The binder covered a helical face of the ComN-like post-transcriptional regulator from Alicyclobacillus, where leucines, alanines and a valine lay among acidic side chains and histidines.

Target sequence: MDPFQLPSIAEHKAAILDLCRAKIEEFKLLGYDQVDFDEFWSYIESKVRFGIQLHELVELILSVRITDYMNYLTVNAYRQLDGGFGEPSRS

Starting design, a 68-residue minibinder: QRLSIEEGYERIGRLREESRQILSALIARESDPEGRRRLERYMVRVLASLEPLMREIAEELAREERRQ

Computed backbone of the complex, before any changes:
Amino acid sequence: MDPFQLPSIAEHKAAILDLCRAKIEEFKLLGYDQVDFDEFWSYIESKVRFGIQLHELVELILSVRITDYMNYLTVNAYRQLDGGFGEPSRS
Amino acid sequence: QRLSIEEGYERIGRLREESRQILSALIARESDPEGRRRLERYMVRVLASLEPLMREIAEELAREERRQ
Repeated sequence: MDPFQLPSIAEHKAAILDLCRAKIEEFKLLGYDQVDFDEFWSYIESKVRFGIQLHELVELILSVRITDYMNYLTVNAYRQLDGGFGEPSRS
Repeated sequence: QRLSIEEGYERIGRLREESRQILSALIARESDPEGRRRLERYMVRVLASLEPLMREIAEELAREERRQ
């Protein structure tokens, strides 16, 4: 869910987005310079639970490992392909 | 190149300082005392995780100097 729908989090939006930019810079230093902010934010949103507190959101962002994020991107790409090559229709 | 290694060290140092500043601001705004304590512990862990990387780069620079 979008955590900025929660007022207790929304008032800190600028700092949270700066934290995300710092996390992305970490990934770039590790050699992943193609990381897109909007895709990264979508990943964070996929992990946000209803009623998340500020410190939980900060910990979530900081705890993202590049390997878990890259796996998410791979799985998400397969879902978007929707099994096109695997279908038996052969027409 | 040696400049590329030094640039990496500087970038990591800036990342560490920026992360510290951002986290300190978020900790100051956290109204839940337990939440604040958790963020403080996490900040120590995050900053500590960057120290080994900085140390590895510094050791690499020292090894290059000894080979010359």

The binder laid two helices across this surface. All structures and effects described here were predicted by a model, and none was checked by experiment.

The first variant combined R11K, I12Y and L26M in the binder's first helix. R11 had formed a salt bridge with target E25, R11 and I12 had rested on target L29, and L26 had met target A15 and L54. Computed binding fell sharply, and the starting design remained the running best. The variant could not be placed reliably on the target, so contacts offered no explanation.

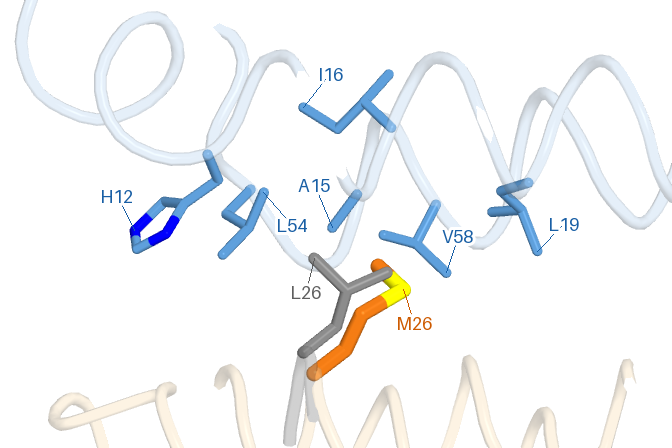
L26M overlaid on the earlier pose near target A15 and L54, with the old side chain gray, the new one orange and target residues blue. Dashes in these pictures mark polar contacts in a single prediction; some don't hold up in repeat predictions, and the text doesn't count them.

In the second helix, L53Q replaced a leucine that had no consistent contact with the target. Predicted binding was reduced, and the swap was dropped. No dependable pose emerged; the leucine may have supported the binder's own fold.

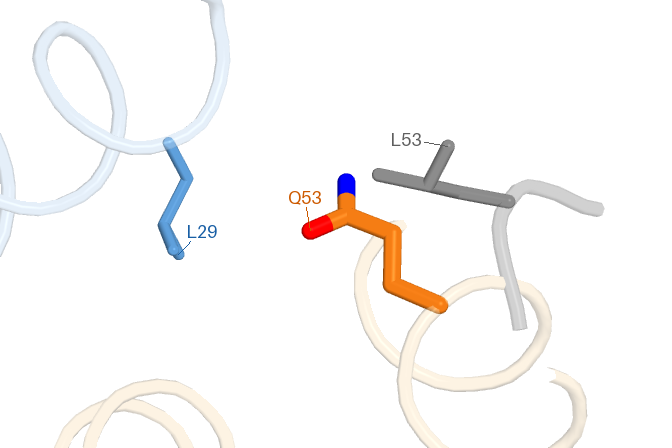
L53Q beside target L29.

Y42I changed a second-helix tyrosine that lay against target E59 and L62. This variant was predicted to bind far better and became the running best. I42 met target H55, V58 and E59, while binder R45 gained a salt bridge to that glutamate. The smaller, branched side chain probably let the helix sit more snugly.

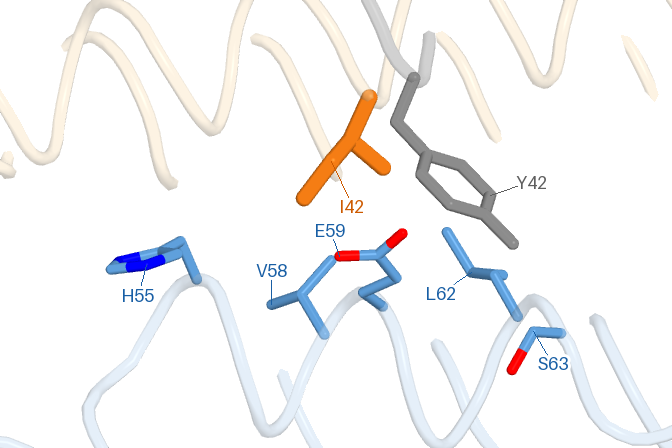
Y42I among target H55, V58, E59 and L62.

One turn along, V46Q replaced a valine touching target L62. Computed binding went up, and the swap was kept. Glutamine still touched that leucine, binder L53 reached target L30, and binder I42 lost target V58. A small adjustment in helix packing may explain the gain, since no new hydrogen bond to the target appeared.

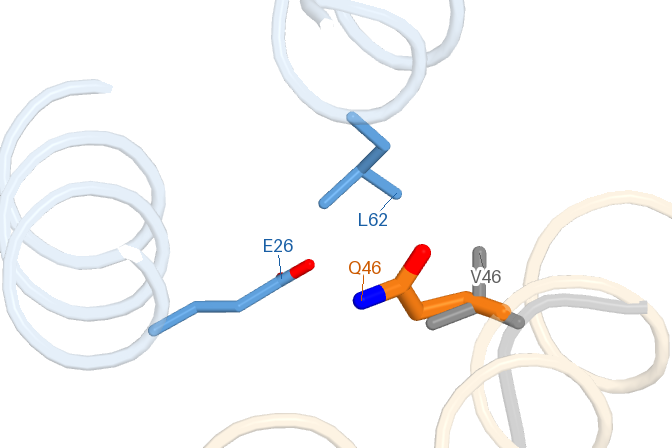
V46Q with target E26 and L62.

G8I, I12F and I22T came together in the first helix. G8 had lacked a regular partner, I12 had touched target L29, and I22 had covered target A15, D18 and L19. Predicted binding improved, and all three were carried forward. I8 grazed target L29, F12 spanned target L29 and L30, and T22 kept target A15 and L19, while binder L53 lost its hold on target L30. Wider aromatic coverage or a helix steadied by replacing glycine could have contributed, but no swap was isolated.

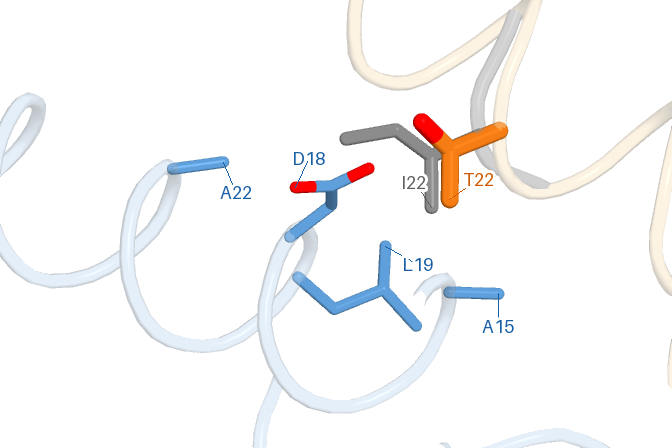
I22T facing target A15, D18, L19 and A22.

E60N altered a second-helix glutamate outside the interface. Predicted binding was essentially unchanged, so the swap was left out. N60 also stayed clear of the target, and shifts elsewhere, including a hydrogen bond from binder R29 to target H12, brought no net benefit.

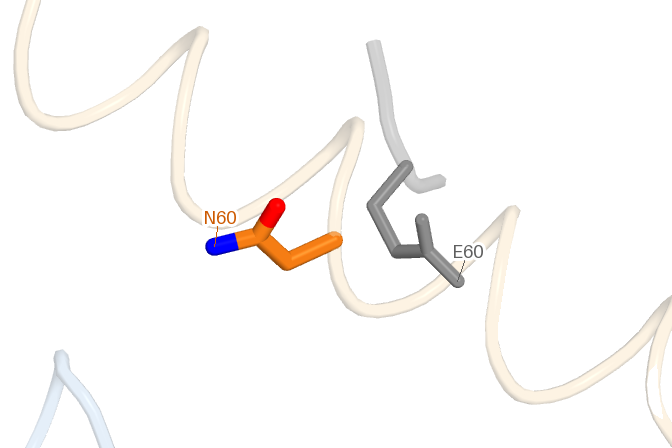
E60N, with the old binder overlaid on the new pose and no target residue near enough to draw.

The next variant carried I8E, L39F and L50I. I8 had brushed target L29; in the second helix, L39 had sat against target H55 and V58, and L50 had skimmed target E26. It was predicted to bind much worse and was discarded. F39 added target L54, E8 still brushed target L29, I50 lost contact, and binder F12 left target L30 as the pose moved. The bulky ring at position 39 may have displaced the binder, though the other swaps could share the blame.

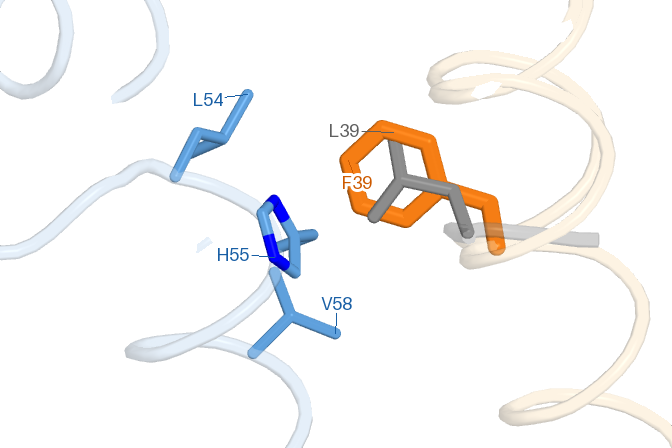
L39F against target L54, H55 and V58.

F12M, L39E and L50F replaced the ring on target L29 and L30, the leucine on target H55 and V58, and the leucine near target E26. Computed binding dropped steeply, leaving the running best in place. No trustworthy pose was found. Putting a charge against a target valine was one plausible cost among these simultaneous changes.

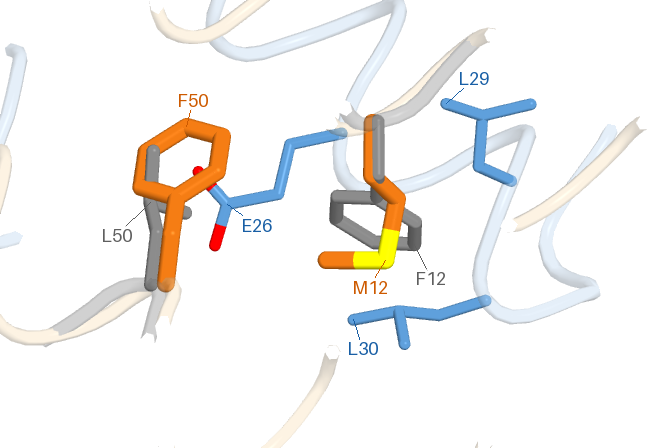
F12M and L50F overlaid on the earlier pose near target E26, L29 and L30.

R14K, S19T and M54H involved little of the interface: only S19 had reached the target, lightly, at A22. Together they were expected to enhance affinity, and the variant became the running best. T19 kept that light touch, while K14 and H54 had no regular partners. Binder F12 lost target L30, and binder R11 approached the similarly charged target K28. These contacts did not explain the gain.

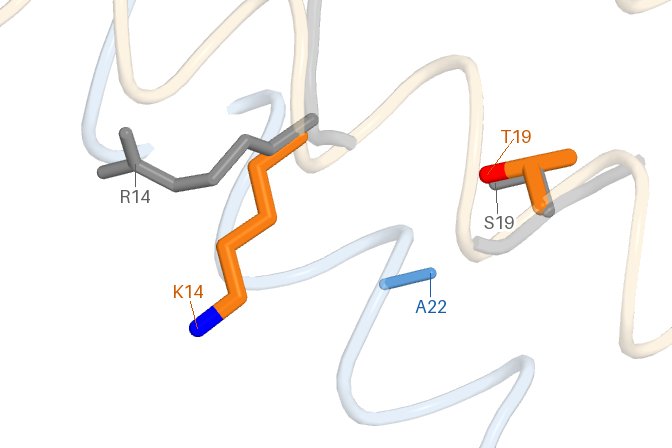
S19T and R14K with target A22.

E6L, E17A and E60N removed three binder glutamates, none in lasting contact with the target. Predicted binding was reduced, and the set was not kept. The replacements stayed off the target too, and binder R11 moved away from target K28. The cost may have come from altered helix stability or overall charge.

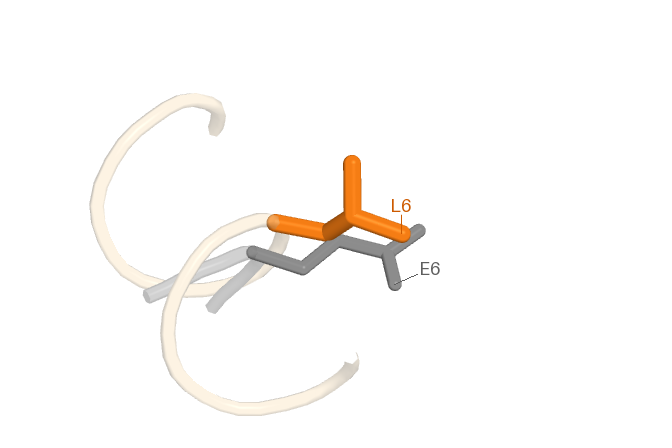
E6L, with no target residue close enough to show.

Another variant joined F12T, R38Q and L53M. F12 had leaned on target L29, second-helix R38 on target H55, and L53 only faintly on target L30. The combination was expected to hurt binding and was set aside. Q38 retained target H55, M53 settled against target L30, and binder R41 gained a salt bridge with target E59, but T12 scarcely reached target L29. Losing the large nonpolar side chain at position 12 may have outweighed the added contacts.

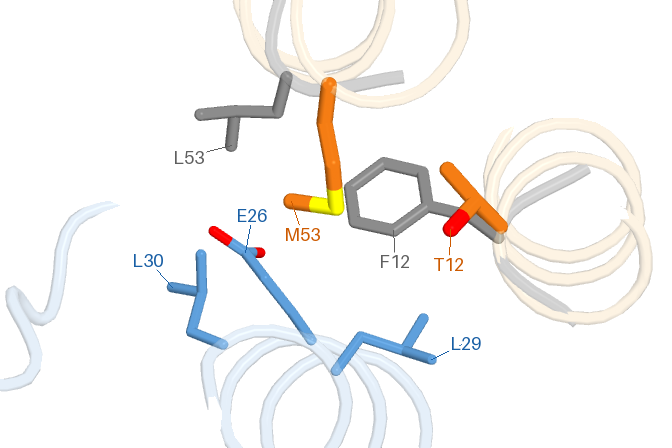
L53M and F12T near target E26, L29 and L30.

L15E changed a first-helix leucine lying across target A22, E25 and E26. Computed binding went down by a large margin, so leucine stayed. E15 kept target A22 and E25, but both it and binder L50 lost target E26, and binder R29 lost a hydrogen bond to the backbone of target E11. An acid beside two target glutamates probably brought repulsion where leucine had supplied nonpolar packing.

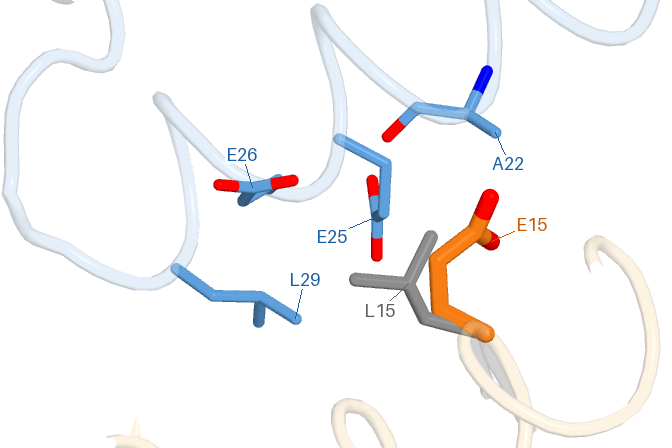
L15E facing target A22, E25, E26 and L29.

R2P, in the binder's opening loop, accompanied E6L and R38A. Of the old residues, only R38 had consistently touched the target, at H55. Computed binding held level, and the running best was retained. A38 still met that histidine, suggesting that arginine's length and charge were dispensable there, and binder R29 switched its hydrogen bond from target E11 to H12.

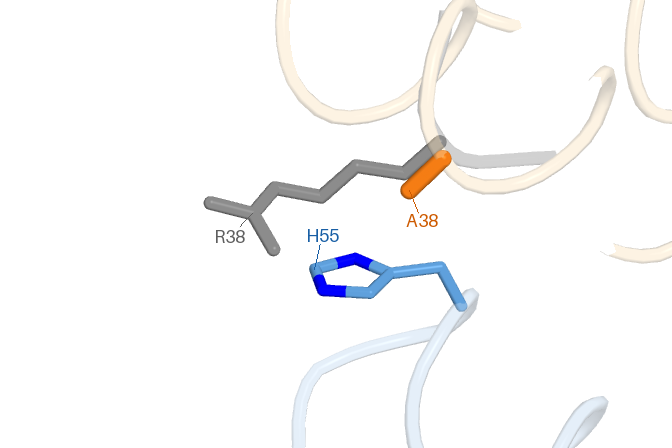
R38A beside target H55.

L53Q was then tried on the running best, where the leucine lightly touched target L30. The swap was expected to reduce affinity and was rejected again. Glutamine made fuller contact with target L30, so lost contact was not the explanation. Both results fit a role for leucine in the binder's own nonpolar packing.

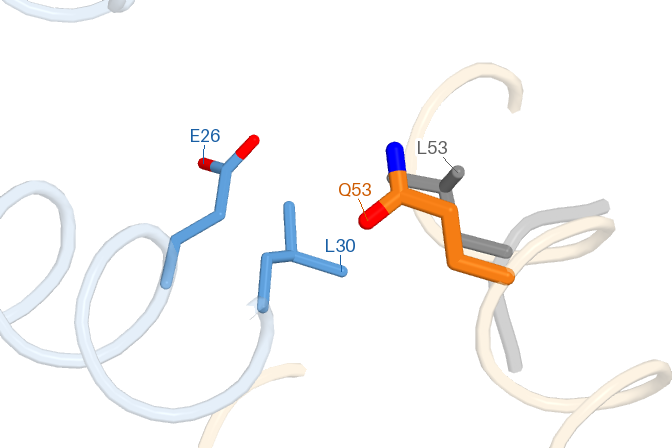
L53Q near target E26 and L30.

F12Y, L15N and R29Q ran along the first helix. F12 had contacted target L29, L15 had covered target A22, E25 and E26, and R29 had lain on target H12 while bonding to the backbone of target E11. The variant was predicted to bind worse and was not adopted. Y12 kept its partner, N15 hydrogen-bonded to the backbone of target A22 but lost target E26, and Q29 bonded to target H12. The new bonds may not have repaid the loss of leucine's packing, a reading consistent with L15E but not isolated here.

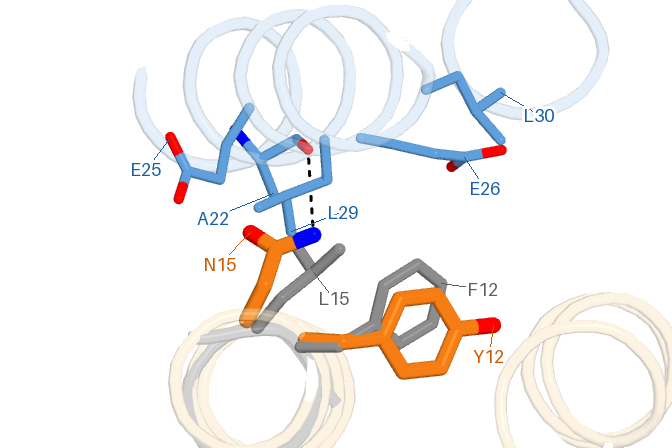
L15N and F12Y with target A22, E25, E26, L29 and L30.

R45K exchanged a second-helix arginine that lay against target E59 and formed a salt bridge with it. Predicted binding was about the same, and arginine stayed. Lysine only grazed the glutamate, suggesting that this bridge contributed little.

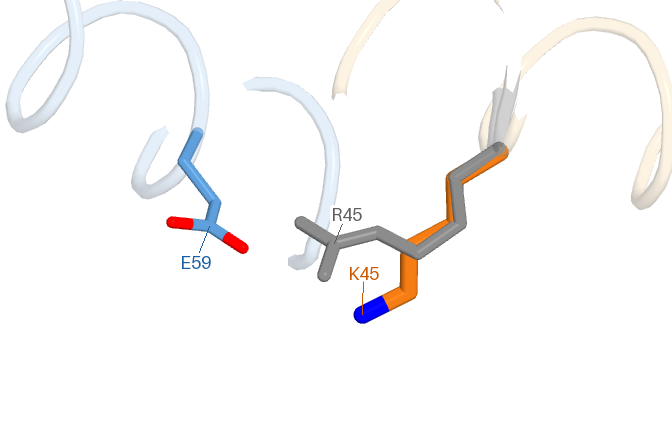
R45K beside target E59.

The best design overall was the one completed by R14K, S19T and M54H, which also carried G8I, I12F, I22T, Y42I and V46Q. It was predicted to bind far better than the start, with a confidently modelled interface.

Final sequence: QRLSIEEIYERFGKLREETRQTLSALIARESDPEGRRRLERIMVRQLASLEPLHREIAEELAREERRQ

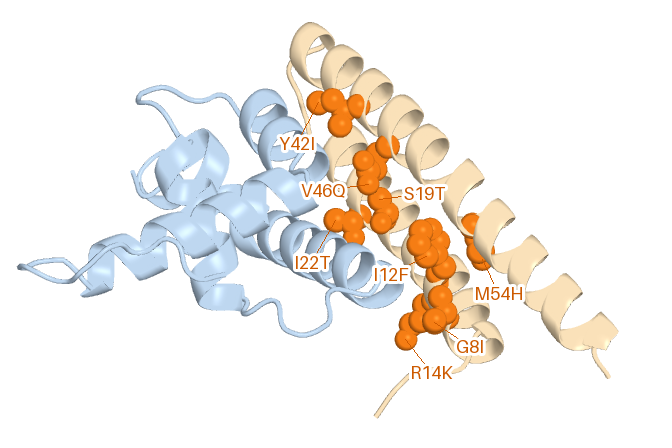
The final complex, with the target pale blue, the binder pale orange and side chains changed from the start as orange spheres.

Overall, the predictions favored nonpolar packing, even beside the target's acidic residues. The clearest preferences were for isoleucine at binder position 42, against target H55 and E59, and leucine at 15, across target A22, E25 and E26. Glutamine was preferred to valine at 46, on target L62, and leucine to glutamine at 53. Evidence from combined swaps was weaker but supported phenylalanine at 12, on target L29, and leucine at 39, on target H55 and V58. Binder R11, T22, L23, L26, R29 and L50 also lined the interface but were never changed alone, while positions 38 and 45 appeared tolerant. The predictions argued against an acid at 15 and, less certainly, a neutral polar residue there, a small one at 12, or added bulk or charge at 39. Extra hydrogen bonds and salt bridges were no reliable sign of better computed binding.